# Swapping residues in a minibinder against a methyltransferase-related protein

The target was the methylated-DNA-protein-cysteine methyltransferase related protein of Pseudomonas panipatensis.

Target sequence: MCQRPSPSAPSAPDRQSQQMRREAIYLALSQVPQGFVVSYGELAALAGLGRAARLVGRILGQLPEDSRLPWHRVIAAGGRISLPLGSPSGDEQRARLRAEGVRIHNDRVDIRRHGWLSNQLS

Starting binder sequence: QSFYDKLSPEEKEAFLEWAAKYFIENGIISPSLSSDEIYEYRSRRFTINPFLAKNLIKKFLRQQ

Every structure and binding outcome described here was predicted by computation rather than measured.

(1) The first mutant combined I28H and R44H. In the parent, the starting binder, loop residue I28 lay against target E23, Y26 and L27, while R44 in helix 2 formed a salt bridge with E23. The mutant's complex was predicted to be far looser than the parent's, and no reliable binding arrangement emerged. Histidine is more polar than isoleucine and mostly uncharged, so either swap could have removed a useful interaction.

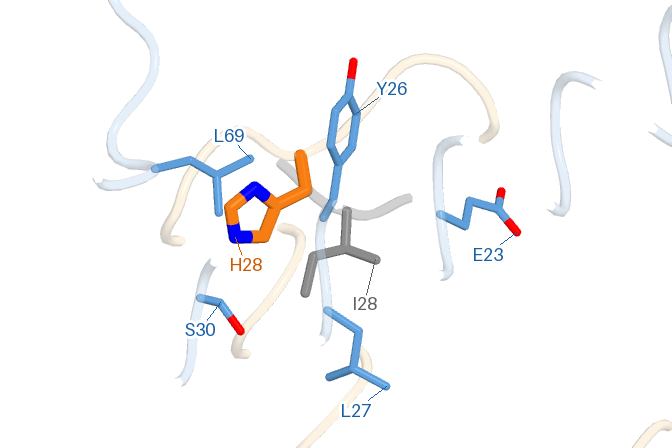
I28H near target E23, Y26 and L27, with the mutant overlaid on the parent's pose, the old side chain gray, the new one orange and target residues blue. Throughout, dashed lines are the polar contacts of just the one model drawn; the text counts only contacts that most of the models share.

(2) Next came I48L and L52M. I48 in helix 2 had touched target L27. L52 in helix 3 had contacted target A28, Q31 and L46, with a backbone hydrogen bond to Q31. Versus the parent, this mutant was predicted to bind worse. L48 only grazed target M20 and A24, and M52 kept the packing but lost the hydrogen bond. Both swaps preserved hydrophobicity, suggesting that shape also mattered.

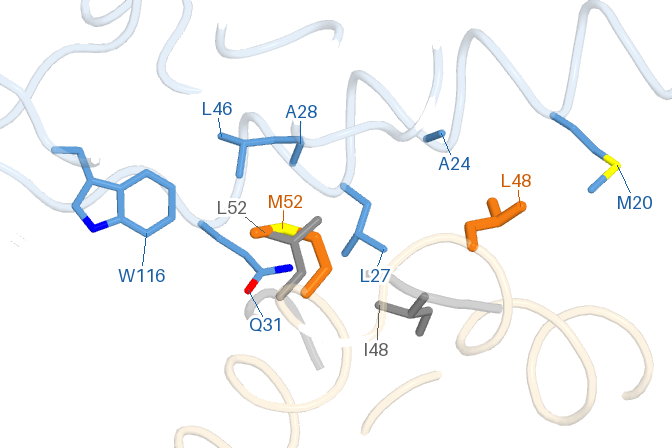
I48L and L52M among target residues including A24, L27, A28, Q31 and L46.

(3) N55D altered a helix 3 residue that just brushed target Q31 and W116. Introducing it sharply lowered the predicted affinity and left no dependable pose. Aspartate is nearly the size of asparagine, so its negative charge was the likely problem.

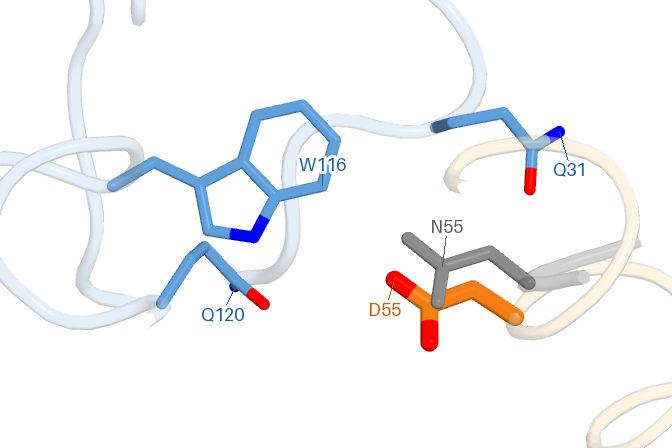
N55D beside target Q31, W116 and Q120.

(4) L52I was paired with L56F, both in helix 3. L52 had rested on target A28, Q31 and L46, while L56 lightly touched L27 and Q31. The bottom line was much poorer predicted binding, with no trustworthy placement on the target. Isoleucine branches close to the backbone and phenylalanine is bulky, so either might have disturbed the fit.

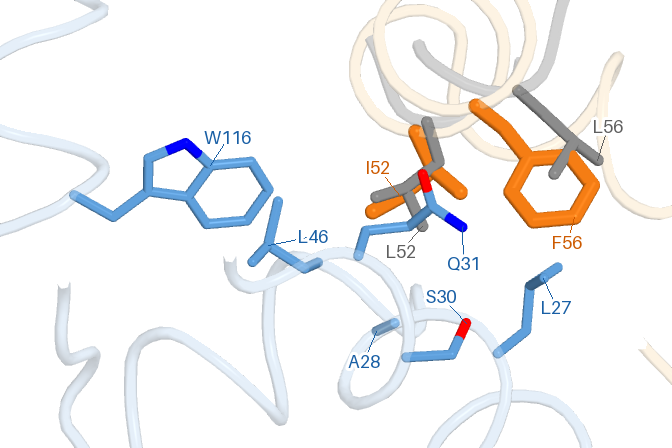
L52I and L56F near target L27, A28, Q31 and L46.

(5) F23Y added a hydroxyl to a helix 1 ring that sat against target L27. The takeaway was that predicted binding improved, and this mutant became the parent. Y23 still touched L27, while binder E25 lost its backbone hydrogen bond to target R68. These contacts did not explain the gain.

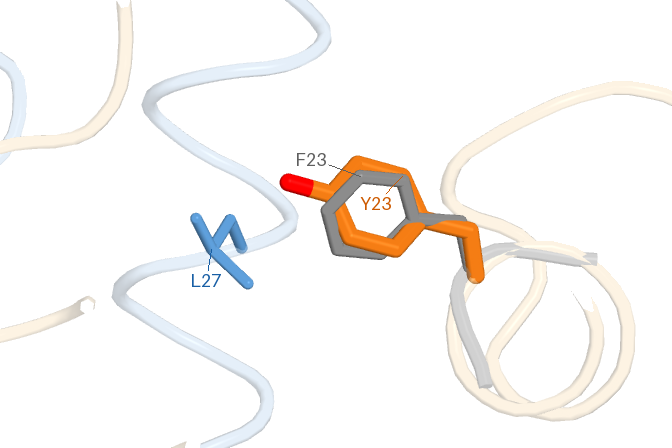
F23Y next to target L27.

(6) Y41R and R45I both lay in helix 2. Y41 had hydrogen-bonded to target E23, and R45 had no lasting target contact. The binder with these swaps was predicted to outbind the parent, and both were carried forward. R41 lay along E23 and formed a salt bridge with it, while I45 made no consistent contact. Charge pairing was a plausible reason, although the swaps were not tested separately.

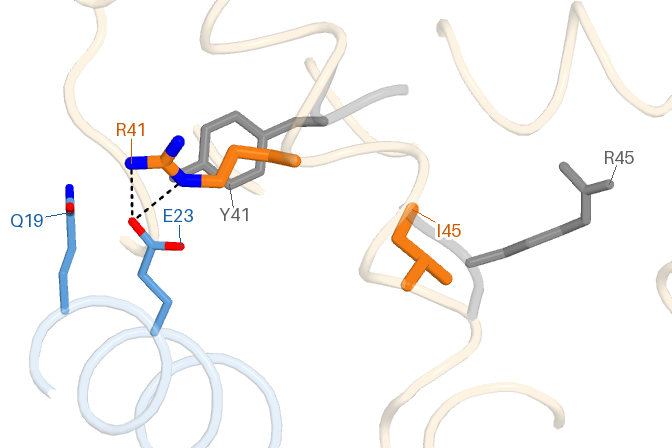
Y41R and R45I with target Q19 and E23.

(7) Y23R was combined with N55D. Y23 had touched target L27, and N55 had skimmed Q31 and W116. The resulting complex was likely far looser than the parent's. Neither new residue held a target contact. Binder F51 lost target L46 and W116, and binder L52 lost its packing against Q31, despite some gains elsewhere. Since N55D had already fared badly alone, the cost of Y23R remained uncertain.

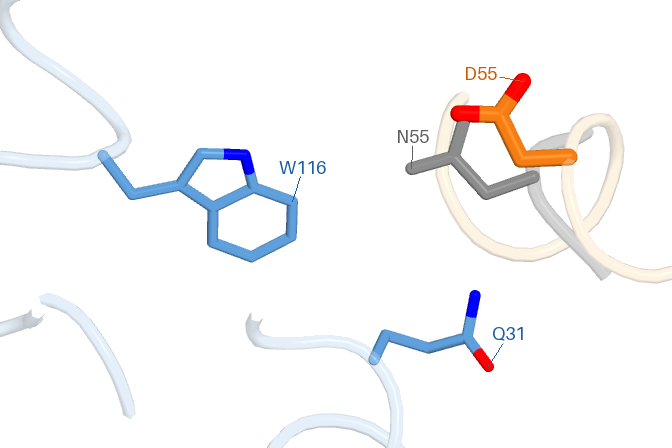
N55D with target Q31 and W116.

(8) L33E changed a loop residue with no regular target contact. Compared with the parent, the mutant was expected to bind worse. E33 made only a glancing contact with target Q19. The leucine may have supported the binder's own loop, or the added charge may have been unwelcome on a face that met target E23.

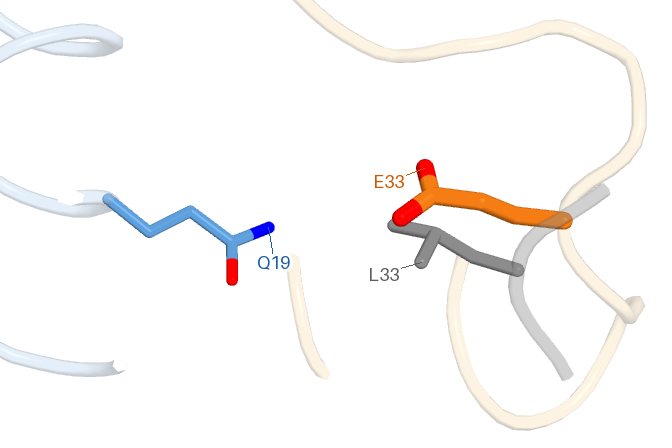
L33E near target Q19.

(9) This mutant carried I29L and L56K. Loop residue I29 had leaned on target E23, and L56 by now rested on target L27. Introducing the pair greatly reduced the predicted affinity, and no convincing pose was found. A charged lysine against a leucine was a likely mismatch, though the reshaped side chain at 29 could also have contributed.

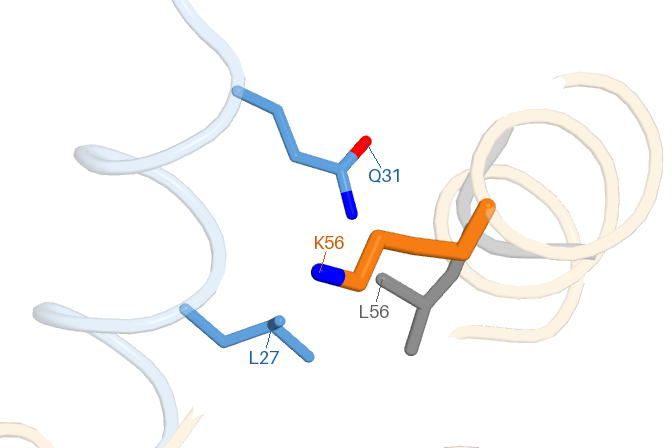
L56K near target L27 and Q31, with the mutant overlaid on the parent's pose.

(10) R44L was joined with L52F. In this parent R44 lay against target M20, and L52 contacted A28, Q31 and L46. On balance, predicted binding was about unchanged, and the parent was kept. L44 met target E23, A24 and L27, while F52 reached Q31, L46 and W116 without the backbone hydrogen bond. Binder Y22 and N49 gained hydrogen bonds, but Y22, I28 and F51 each lost a packing contact. Gains and losses may have cancelled.

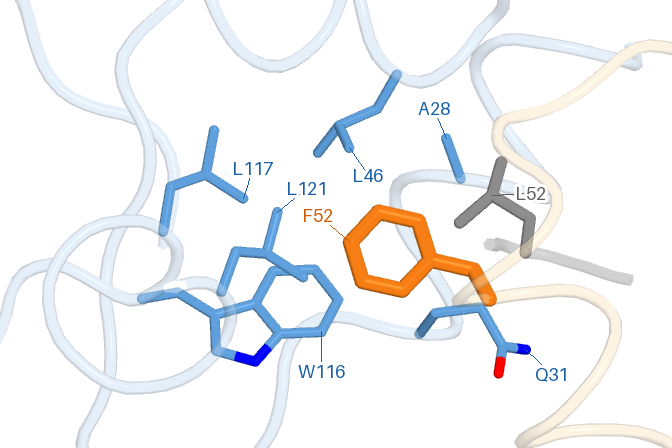
L52F among target A28, Q31, L46 and W116.

(11) N49Y and L52Q were made together. Loop residue N49 had lightly touched target A45 and L46, and L52 occupied the patch formed by A28, Q31 and L46. The upshot was that predicted binding deteriorated greatly. Y49 contacted target A24, A47 and G48. Q52 touched L27, A28 and L46 and hydrogen-bonded to Q31 and the L46 backbone, while binder F51 lost target W116. The added contacts perhaps could not repay the cost of burying a polar amide.

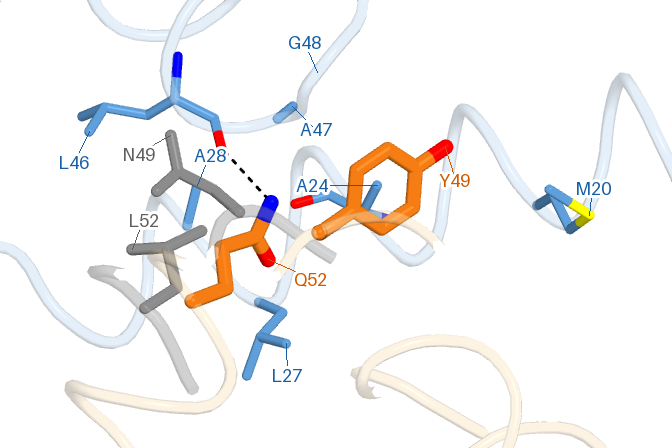
N49Y and L52Q near target A24, L27, A28, L46, A47 and G48.

(12) N26A accompanied L52M. N26 in helix 1 had rested on target S30, and L52 on A28, Q31 and L46. The binder with this pair was predicted to underperform the parent. A26 barely reached target S30, R68 and L69, whereas M52 kept the leucine's contacts and added W116. Weaker contact with S30 might have been responsible, but L52M had also appeared in mutant 2, so neither swap was cleared.

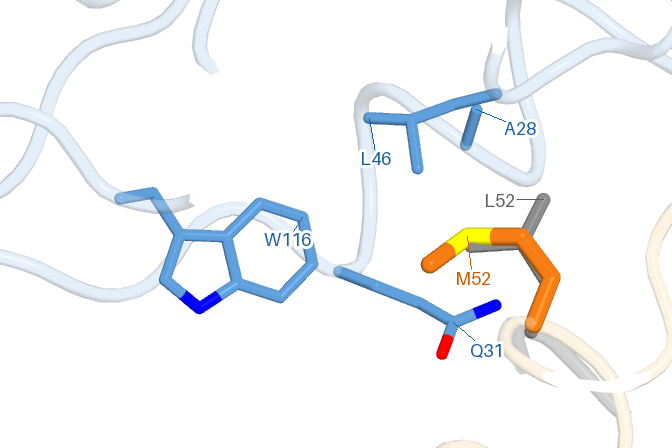
L52M against target A28, Q31, L46 and W116.

(13) L52Q was then made alone, replacing the leucine that contacted target A28, Q31 and L46. The modelled complex was far looser than the parent's and had no reliable geometry. This single swap supported the inference that position 52 needed a nonpolar side chain, and it could have accounted for the result of mutant 11.

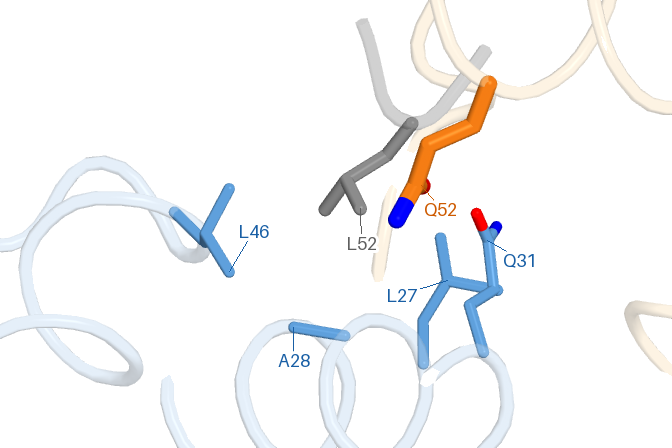
L52Q near target L27, A28, Q31 and L46, with the mutant overlaid on the parent's pose.

(14) N26L and L56E replaced residues that touched target S30 and L27, respectively. Against the parent, the mutant was predicted to bind far worse. L26 shifted to target R68 and L69, and E56 traded L27 for a hydrogen bond to Q31. Binder E25 gained a salt bridge with target R68, while binder I28 exchanged E23 for L69. The new polar bonds apparently did not make up for the displaced packing.

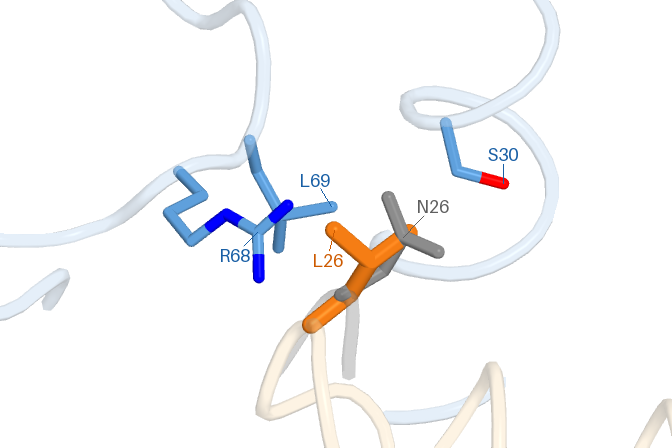
N26L with target S30, R68 and L69.

(15) N26I changed only the asparagine lying on target S30. Introducing it lowered the predicted affinity steeply. I26 scarcely touched target S30 and L69, and binder Y22 lost its packing on S30, although binder I48 and N49 each gained a contact. All three nonpolar replacements at 26 had loosened contact with S30, suggesting that a small polar amide suited this spot.

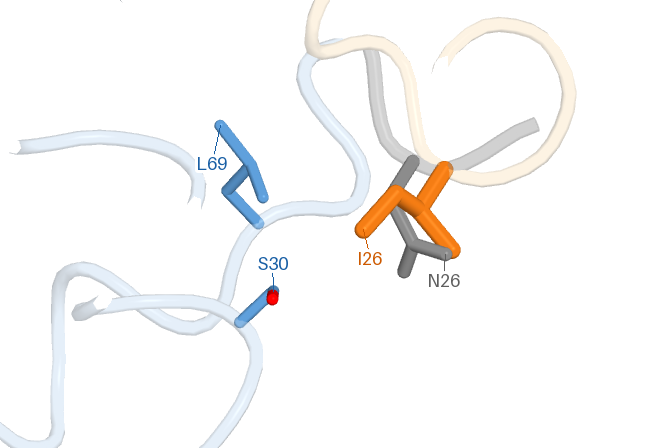
N26I beside target S30 and L69.

(16) N55V and L56M changed neighbors in helix 3. N55 had brushed target Q31 and W116, and L56 had lain on L27. The net result was improved predicted binding, and this mutant became the parent. V55 packed against Q31, and M56 retained L27. Binder Y22 gained contact with L27 and a hydrogen bond to Q31, and binder R41 hydrogen-bonded to target Q16, while binder L52 lost Q31 and L46. Two uncharged, nonpolar side chains may have helped the helix reseat, but neither could be credited alone.

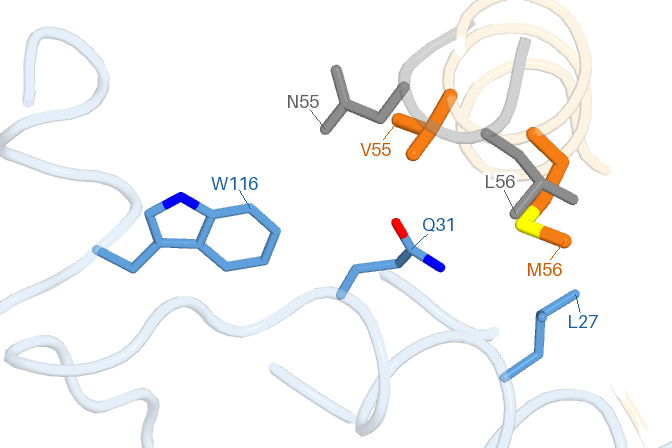
N55V and L56M with target L27, Q31 and W116.

(17) Y23F was coupled with Q63A. Y23 had contacted target L27, while Q63, at the end of helix 3, had no persistent target contact. The takeaway was a large deterioration in predicted binding. F23 still touched L27, and A63 made no stable contact. Binder R41 gave up target Q16 and M20 for a hydrogen bond to Q19, and binder I45 lost target A24. The result agreed with mutant 5 in favoring tyrosine, although Q63A may have contributed.

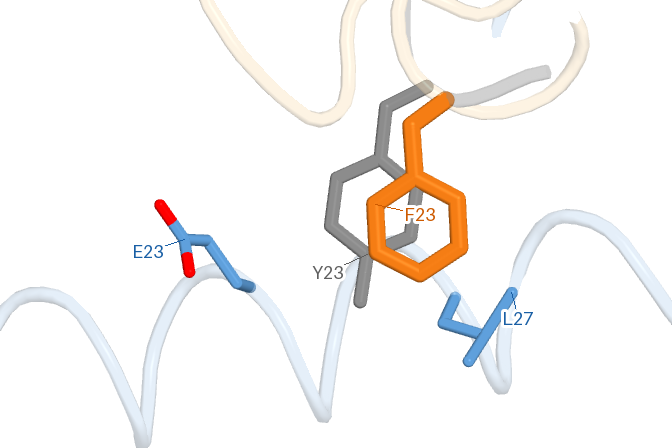
Y23F near target E23 and L27.

(18) E17K reversed the charge of a helix 1 residue that had no sustained target contact. The binder with this swap was predicted to roughly match the parent, which was retained. K17 also stayed clear of the target, probably explaining the tolerance, though some contacts elsewhere shifted.

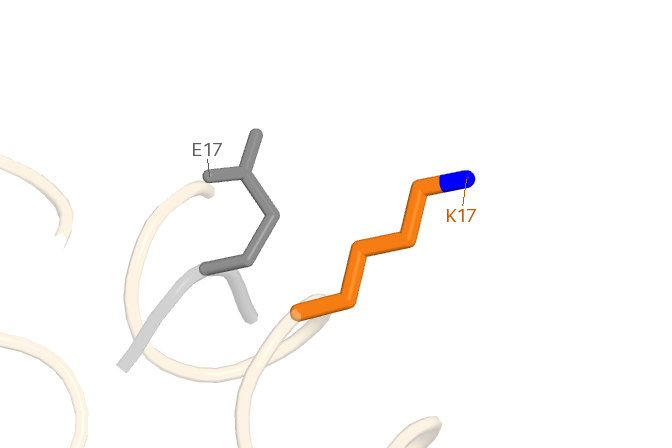
E17K, with no target residue close enough to be drawn.

The best design overall was mutant 16, carrying F23Y, Y41R, R45I, N55V and L56M. It was predicted to bind far better than the starting binder, with a confidently modelled interface.

Final binder sequence: QSFYDKLSPEEKEAFLEWAAKYYIENGIISPSLSSDEIYERRSRIFTINPFLAKVMIKKFLRQQ

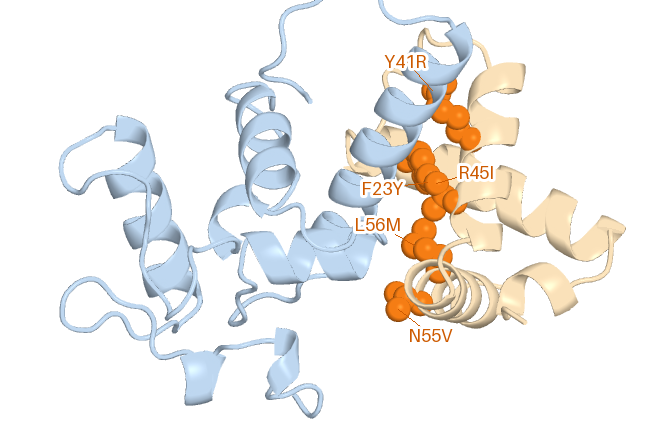
The final complex, with the target pale blue, the binder pale orange and side chains that differ from the start shown as orange spheres.

The predictions favored a nonpolar cover over target L27, supplied by binder Y22, Y23, I28, F46, L52 and M56. Around it, binder I45 met target M20, E23 and A24, F51 met L46 and W116, and V55 met Q31. Polar contacts bordered this core: binder R41 paired with target E23 and Q16, Y22 hydrogen-bonded to S30 and Q31, and N49 bonded to the backbone of L46 and A47.

The preferred binder therefore had tyrosine at 23, asparagine at 26, a positive side chain at 41, a nonpolar one at 52 (leucine, or possibly phenylalanine), and uncharged, nonpolar residues at 55 and 56. Single swaps argued against isoleucine at 26, glutamate at 33, glutamine at 52 and aspartate at 55. Paired swaps suggested, less firmly, avoiding a charge at 56 and leaving the isoleucines at 28 and 29 in place.